# Substitutions in an antibody Fv against molybdopterin converting factor

The target is molybdopterin converting factor from Halobacteria, possibly a single domain of it: MELELRFFATFREAVGQKEVRRTVADGLSVGDALSELEAEYDGLEGKLLEDGSIRPQLSVLKNGRDVAHMAGTDTILEDGDRLSVFPPVAGG

The starting Fv, numbered sequentially along each chain: VH: EVQLQQSGPELVKPGASVKMSCKASGYTFTTGSINWVKQSHGKSLEWIGRIFPLIDKAFYNQKFKGKATLTVDKSSRTAHMELRSLTSADSALYFCVRNGYYGGGILAYWGQGTTVTVSS VL: DILLTQSPAILSVSPGERVSFSCRASQSVSKLLHWYQQRTNGSPRLVIKYASTLASGIPSRFSGSGSGTDFTLSINSVESEDIADYYCQQSRSSPPTFGGGTKLEIK

Predicted structure:
């Protein structure tokens, strides 16, 4: 399936670009996608997940909706979904 | 601890169907996915598909569409796989596998396997 | 489908020797490559995830390396309990696929 990944602020710097269009395996959750990102980008290692949950203070949006208001890391991704990853608010 | 207990061996005739079970314990069943993997004699492992109990949705390897059907019963924390139109090529060891907590593509927790033997 | 080629089919080494297992992908899988150990009559057991991260409960003598298409699993001092078949698996593309396995023997 095809995903559009968007990275902001320090995460954009770690990835080296704001947007990445990526073909991934079918049947991935948000947690799966974040884990793969941590594995593939050294600058993201340990920055997205803590003990299988999205780290506090960062935001992960599926098609503009915060996954914390869905099933969190268990939220299922579909073909054409946009996943946006925001670091913690500055000043933290 | 995550535990997956699979149903016992099946001896079946060609053309029949078989349905095997995978009972999960030690975690919240609606988290993650249950995957199914075929291990043929003298061959490597093949991924059949996965099912997400939270939304009762399955994803299949194209090779196994029409052969395998994946279901879950949330009330009994049990996943099932049915194989239809059995042939000798379906004789194999079948594992159910729960994904890792840090990646659904990682096959972290394996059942003991169910042997299916298709004999004429 | 992404083909994973494991070589050699059989590795025979003496106890205490270093051994390396090879897995080569037909196209890049980035770091989404995992290694499993399967002892006789056992279920597969995760050894390495994401090319180089040691799985929980796995001895530190195991290590992994590689990215893209070429991957290596290593045991720096082989012990008798390491006698098993070893498989690589990619999760970069659907369907996930496995290598054909490498059998480790100790002479």
């Amino acid at each position: 399936m095809e995903l559009e990944l968007r990275f902001f602020a320090t995460f954009r710097e770690a990835v080296g670009q704001k947007e990445v269009r990526r073909t991934v395996a079918d049947g991935l959750s948000v947690g799966d996608a974040l884990s793969e990102l941590e594995a593939e980008y050294d600058g993201l290692e340990g920055k997205l997940l803590e003990d299988g949950s999205i780290r506090p203070q960062l935001s992960v949006l599926k098609n503009g909706r915060d996954v914390a208001h869905m099933a969190g890391t268990d939220t299922i991704l579909e073909d054409g979904d946009r996943l946006s990853v925001f670091p913690p608010v500055a000043g933290g | 601890e995550v535990q997956l207990q699979q149903s016992g061996p099946e001896l079946v005739k060609p053309g029949a169907s078989v349905k095997m079970s995978c009972k999960a314990s030690g975690y919240t069943f609606t988290t993650g996915s249950i995957n199914w993997v075929k291990q043929s004699h003298g061959k490597s492992l093949e991924w059949i598909g996965r099912i997400f109990p939270l939304i009762d949705k399955a994803f299949y390897n194209q090779k196994f569409k029409g052969k395998a059907t994946l279901t879950v019963d949330k009330s009994s924390r049990t996943a099932h796989m049915e194989l239809r139109s059995l042939t000798s090529a379906d004789s194999a060891l079948y594992f159910c596998v729960r994904n890792g907590y840090y990646g659904g593509g990682i096959l972290a927790y394996w059942g003991q396997g169910t042997t299916v033997t298709v004999s004429s | 489908d992404i083909l994973l080629t494991q070589s050699p089919a059989i590795l025979s080494v003496s106890p205490g020797e270093r051994v390396s297992f090879s897995c080569r992908a037909s196209q890049s899988v980035s770091k989404l490559l995992h290694w499993y150990q399967q002892r006789t009559n056992g279920s597969p057991r995760l050894v390495i995830k994401y090319a180089s991260t040691l799985a929980s409960g796995i001895p530190s003598r195991f290590s992994g390396s590689g990215s893209g298409t070429d991957f290596t699993l290593s045991i720096n001092s082989v012990e008798s309990e390491d006698i098993a078949d070893y498989y690589c698996q990619q999760s970069r593309s659907s369907p996930p696929t496995f290598g054909g396995g490498t059998k480790l023997e100790i002479k």

All structures and effects on binding here come from computational prediction, and none has been measured.

## 1. Heavy-chain Y102K

Y102K leaves predicted binding essentially unchanged from the starting design, our first reference. In CDR-H3, the tyrosine lies against target D51 and G52 while its backbone hydrogen-bonds to target S35. Lysine gives these up for a salt bridge with target E38, and light-chain Y50 also loses its hydrogen bond to S35. The gain and losses seem to cancel, so the tyrosine stays.

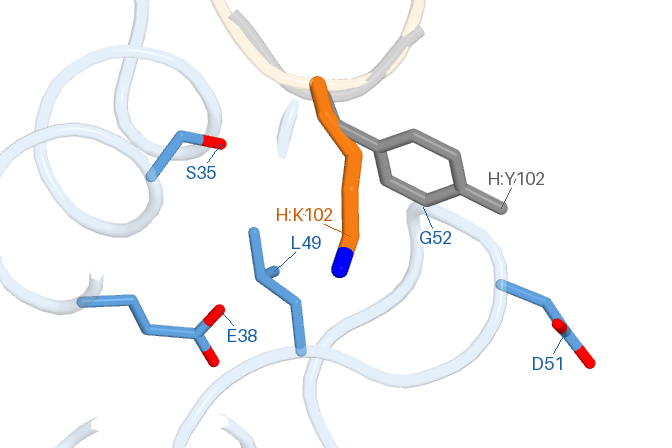
Heavy-chain Y102K near target S35, E38, D51 and G52, with the old side chain gray, the new one orange and target residues blue. Dashes in these pictures mark polar contacts in a single prediction; the text counts only contacts that most of the models share.

## 2. Heavy-chain Y102F

Predicted binding is again about the same with Y102F. Phenylalanine keeps the backbone hydrogen bond to target S35 and the contact with G52, but no longer rests on D51. The tyrosine hydroxyl apparently contributes little, and the reference is kept.

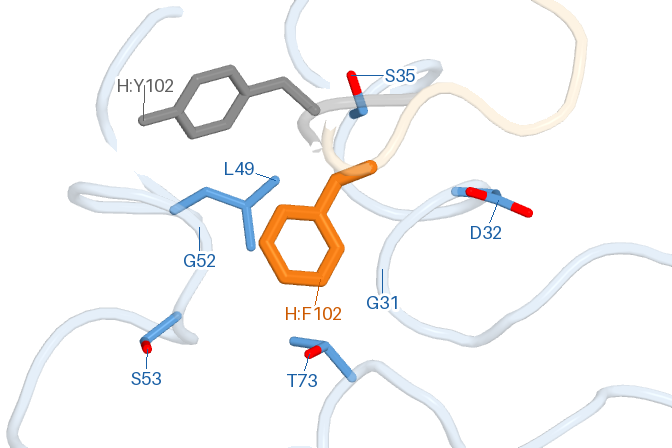
Heavy-chain Y102F with target D32, S35, L49 and G52.

## 3. Light-chain R92E

R92E is predicted to weaken binding greatly. This CDR-L3 arginine hydrogen-bonds to the backbone of target T23, but sits close to the positive charge of target R22. Reversing the charge looks attractive on paper, yet the model cannot place the variant reliably on the target. One possible reason is that glutamate cannot donate a hydrogen bond to a backbone carbonyl, and that this bond outweighs the repulsion.

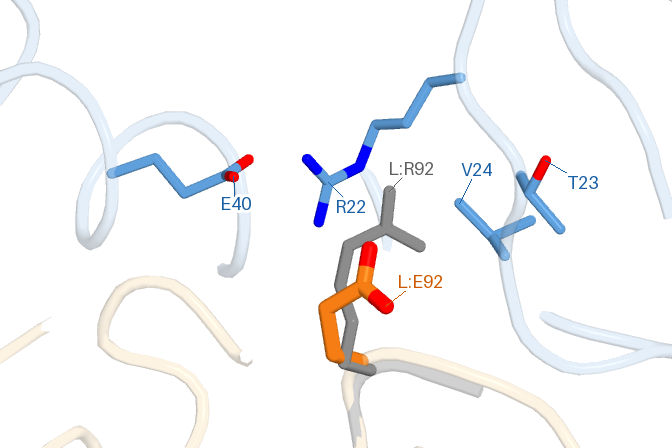
Light-chain R92E beside target R22, T23, V24 and E40.

## 4. Heavy-chain F59S

With F59S, predicted binding is sharply reduced. The CDR-H2 phenylalanine covers target D26 and G27, and no dependable complex emerges with serine. A glycine leaves the target's backbone exposed for a flat ring to lie on, and serine is probably too small to fill that role.

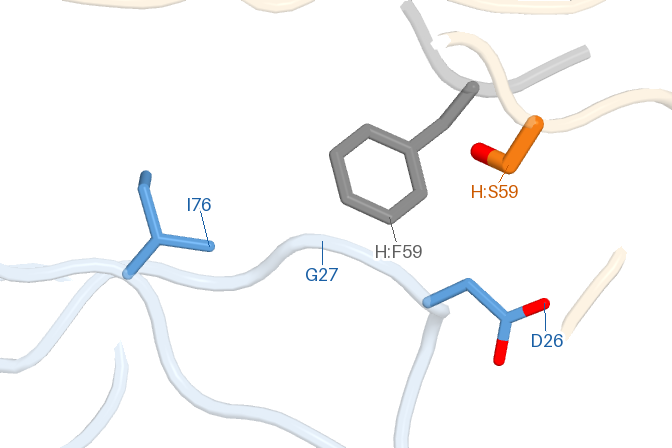
Heavy-chain F59S next to target D26, G27 and I76.

## 5. Light-chain S30R

S30R is predicted to weaken binding. The CDR-L1 serine touches target E40 and hydrogen-bonds to it. Arginine makes a salt bridge with E40, but also brings its charge near target R22, and light-chain R92 loses its hydrogen bond to the T23 backbone. The new ion pair does not seem to pay for the extra bulk and repulsion.

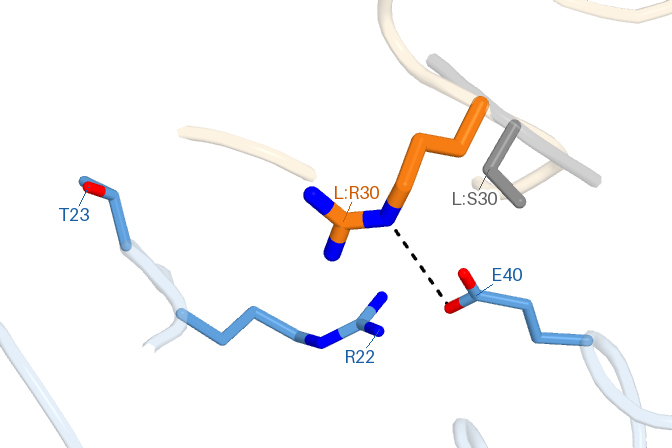
Light-chain S30R with target R22, T23 and E40.

## 6. Light-chain S30K

Predicted binding also falls with S30K. Lysine likewise pairs with target E40 and approaches R22, though this time the bond lost elsewhere is between heavy-chain R50 and the backbone of target G27. Both results suggest that a long cation fits poorly here, where the acidic partner has a basic neighbor. Serine stays.

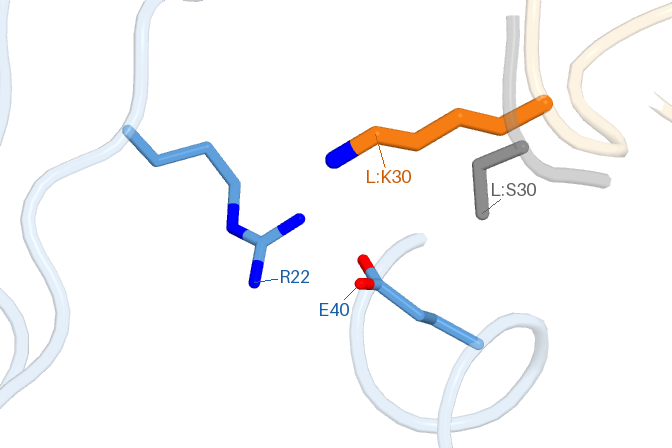
Light-chain S30K alongside target R22 and E40.

## 7. Heavy-chain Y102E + light-chain R92M

Together, Y102E + R92M are predicted to weaken binding severely. The binding mode becomes too uncertain to read new contacts from. Methionine cannot reproduce the arginine's hydrogen bond to target T23, while glutamate puts a negative charge near target E38 and D51. Either could be costly, and this pair cannot separate them.

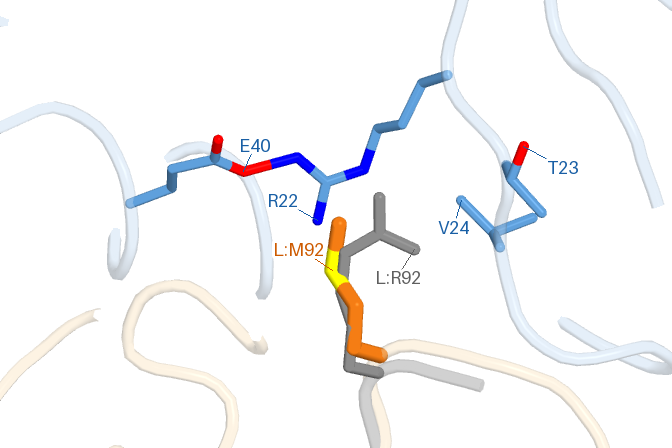
Light-chain R92M near target R22, T23, V24 and E40.

## 8. Light-chain L32Y

L32Y brings a large drop in predicted binding. The CDR-L1 leucine rests against E36 on the target's helix, and with tyrosine the model finds no convincing docked arrangement. The longer, rigid ring may not fit the space that leucine occupies.

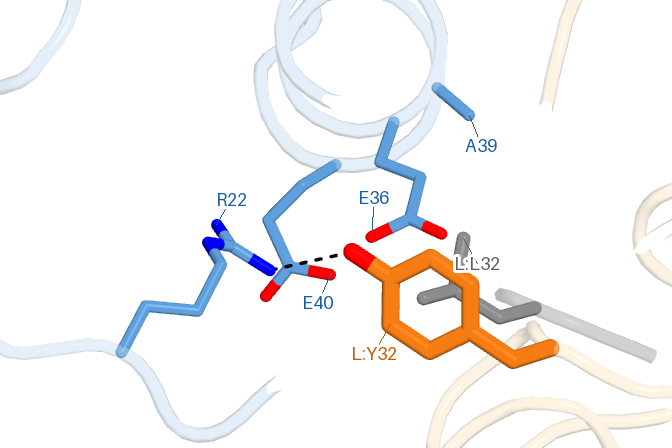
Light-chain L32Y with target R22, E36, A39 and E40.

## 9. Heavy-chain F59Q + light-chain S94K

Predicted binding is much reduced by F59Q + S94K. In the reference, F59 contacts target D26 and G27, and the CDR-L3 serine sits against A25 and D26. Lysine might have paired with D26, but no trustworthy complex is obtained. Loss of the ring could be enough, as it was in F59S, so the lysine's own effect remains unknown.

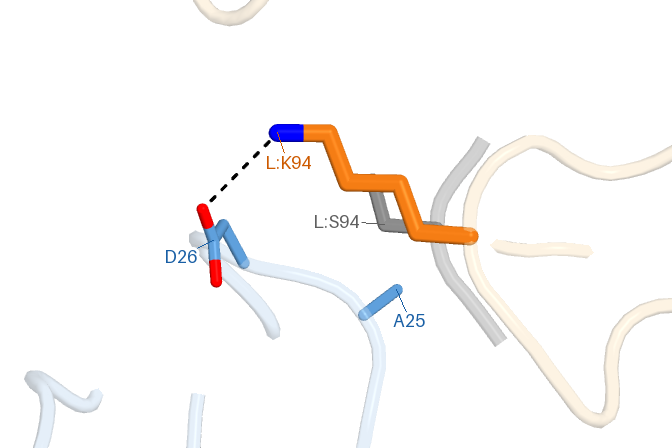
Light-chain S94K beside target A25 and D26.

## 10. Heavy-chain G105P

G105P is predicted to strengthen binding. This CDR-H3 glycine has no persistent contact with the target, whereas proline just grazes target L28 and E36. Such light contact may not be the whole explanation, since proline could also stiffen a glycine-rich loop in a useful shape. This variant becomes the reference.

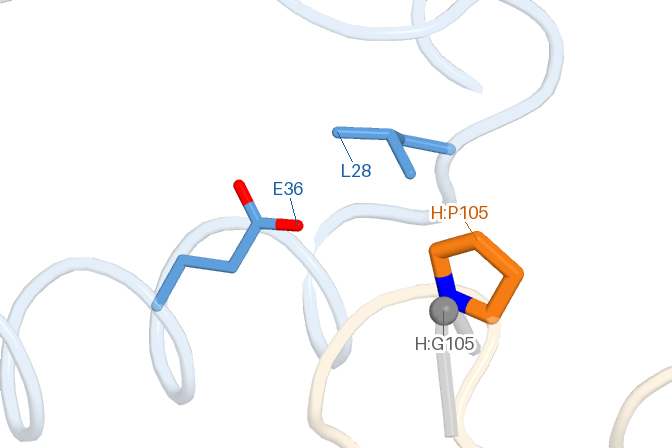
Heavy-chain G105P with target L28 and E36.

## 11. Heavy-chain G32F + light-chain S30T

Adding G32F + S30T to the new reference lowers predicted binding steeply. Threonine keeps the serine's contact and hydrogen bond with target E40. In CDR-H1, however, phenylalanine loses the glycine's backbone hydrogen bond to target D74 and gains no steady contact in return. Light-chain Y50 also stops resting on target S35, and light-chain S94 loses a hydrogen bond to the D26 backbone. The contacts make G32F the likelier cause, though neither substitution is tested alone.

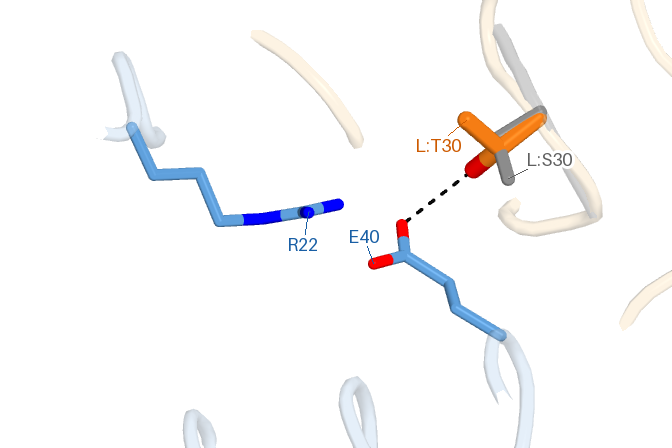
Light-chain S30T near target R22 and E40.

## 12. Heavy-chain I55Q + light-chain R92K

Predicted binding is improved by I55Q + R92K. In CDR-H2, glutamine preserves the isoleucine's contact with target I76 and adds a hydrogen bond to the D74 backbone. The lysine remains near target R22, keeps the hydrogen bond to the T23 backbone, and gains a backbone-to-backbone bond with A25. Elsewhere, heavy-chain K57 settles against I76, while heavy-chain Y102 leaves target G52.

Each substitution preserves an old contact and adds a bond to the target's main chain, so either or both may be responsible. Both are carried into the new reference.

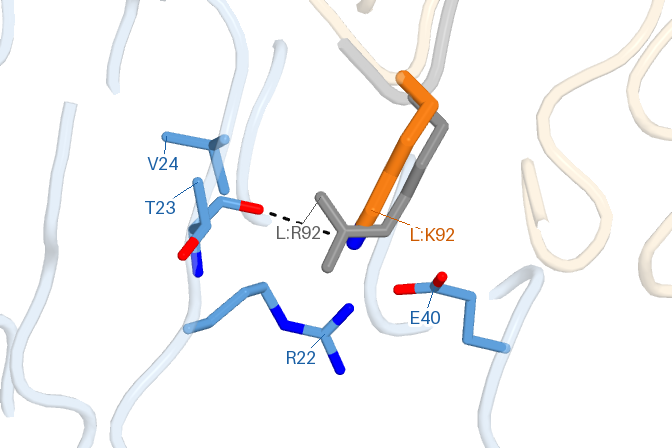
Light-chain R92K with target R22, T23, V24 and E40.

## 13. Heavy-chain D56G

D56G is predicted to strengthen binding further. Neither aspartate nor glycine makes steady contact with the target from this CDR-H2 position, but the neighbors gain: heavy-chain F52 reaches target L28, and heavy-chain K57 forms a salt bridge with target E78. Glycine may let the loop adjust, and removing the negative charge may free K57 to pair with the target. The reference now includes D56G.

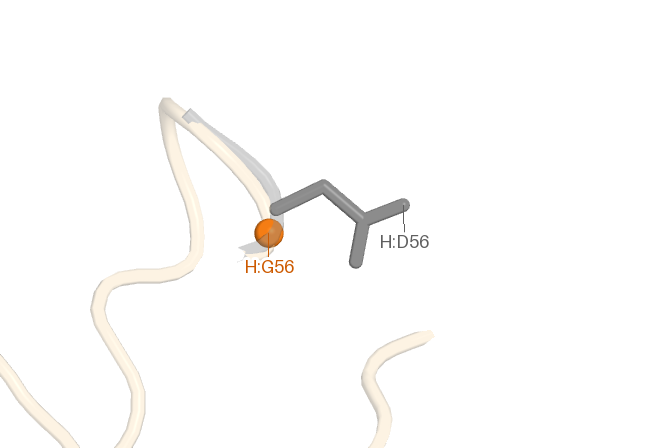
Heavy-chain D56G, with no target residue close enough to be drawn.

## 14. Light-chain Y50R + light-chain S91T

The pair Y50R + S91T reduces predicted binding. The CDR-L2 tyrosine hydrogen-bonds to target S35 and lies across S35, E36 and A39. Arginine bonds to both the side chain and backbone of S35 and forms a salt bridge with E38, but of that packing it keeps only A39. Threonine in CDR-L3, like the serine before it, only brushes target A25 and E36.

Heavy-chain R50 gains a salt bridge with target D32, yet heavy-chain F52 and P105 both lose L28, and heavy-chain Y102 loses D51. Added polar contacts appear not to make up for the poorer fit, although the loss cannot be assigned to one substitution. Neither is kept.

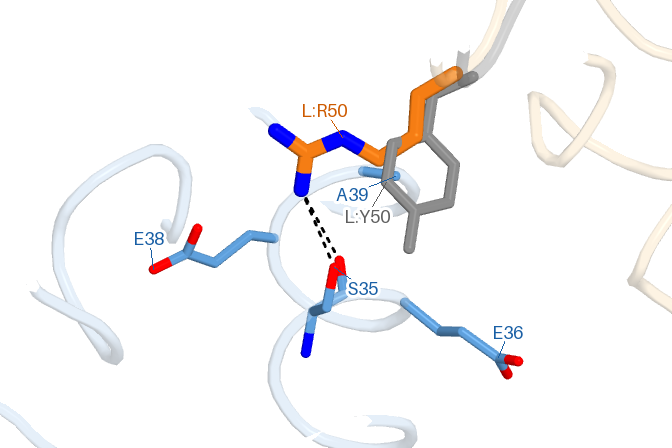
Light-chain Y50R against target S35, E36, E38 and A39.

## 15. Heavy-chain G104P

G104P is predicted to weaken binding. This CDR-H3 glycine makes a backbone hydrogen bond to target D32, and proline, which has no backbone NH to donate, makes no lasting contact. Heavy-chain Y101 picks up target G52, but heavy-chain Y102 loses D51 and P105 loses L28 and E36. Unlike position 105, this position already bonds through its backbone, which plausibly explains the opposite response to proline. Glycine stays.

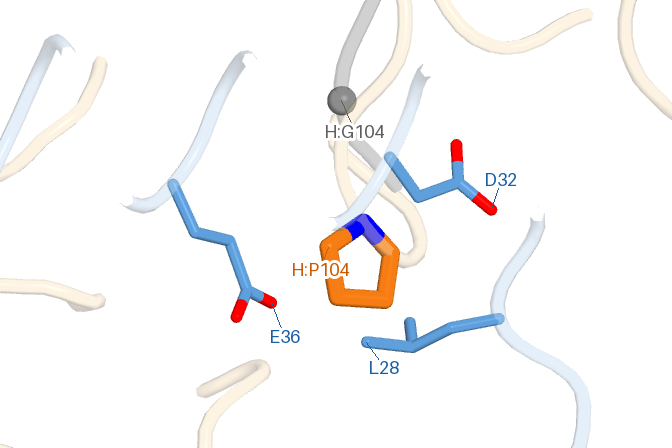
Heavy-chain G104P with target L28, D32 and E36, the old binder overlaid on the new pose.

## 16. Heavy-chain F52L

With F52L, predicted binding is greatly reduced. The CDR-H2 phenylalanine spans target G27, L28, S29 and I76, while leucine reaches only I76. Heavy-chain Q55 loses its bond to D74, and both Q55 and K57 come away from I76. Heavy-chain F59 gains contact with target D26, which evidently does not compensate. The ring seems both to cover this surface and to position the rest of its loop, so it stays.

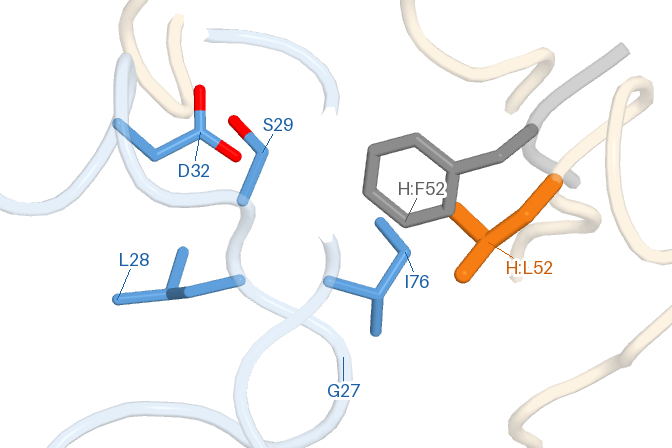
Heavy-chain F52L with target G27, L28, S29, D32 and I76.

## The best design

Variant 13 is the best overall, carrying heavy-chain I55Q + D56G + G105P and light-chain R92K. Its predicted binding is greatly improved over the start, and its interface is modelled with confidence.

Its sequence: VH: EVQLQQSGPELVKPGASVKMSCKASGYTFTTGSINWVKQSHGKSLEWIGRIFPLQGKAFYNQKFKGKATLTVDKSSRTAHMELRSLTSADSALYFCVRNGYYGGPILAYWGQGTTVTVSS VL: DILLTQSPAILSVSPGERVSFSCRASQSVSKLLHWYQQRTNGSPRLVIKYASTLASGIPSRFSGSGSGTDFTLSINSVESEDIADYYCQQSKSSPPTFGGGTKLEIK

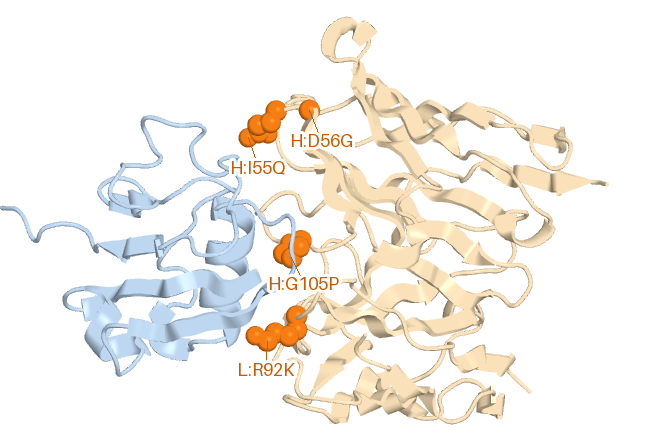
The whole final complex, with the target pale blue, the binder pale orange and side chains that differ from the start as orange spheres.

## What this target wants from a binder

The predictions favor aromatic rings at heavy-chain 52 and 59, covering the target surface around G27 and I76. Nearby, the best design has heavy-chain Q55 bonding to the D74 backbone, and a glycine at 56 that seems to help K57 reach target E78.

They also favor preserving main-chain hydrogen bonds. That means glycine at heavy-chain 104 for target D32, probably glycine at heavy-chain 32 for D74, and a long donor such as lysine or arginine at light-chain 92 for T23, despite the nearby R22. Proline suits heavy-chain 105, while heavy-chain 102 tolerates tyrosine, phenylalanine or lysine.

Along the target's helix, the light chain does best in these models with a small hydroxyl side chain at 30 facing E40, leucine at 32 against E36, and probably tyrosine at 50 across S35 to A39.

The changes to avoid are replacing the CDR-H2 rings with smaller side chains, a bulky ring at light-chain 32, an acid at light-chain 92, a long cation at light-chain 30 and proline at heavy-chain 104. Although the target surface is acidic, none of the cations introduced in place of neutral residues improves predicted binding, even when it forms a salt bridge.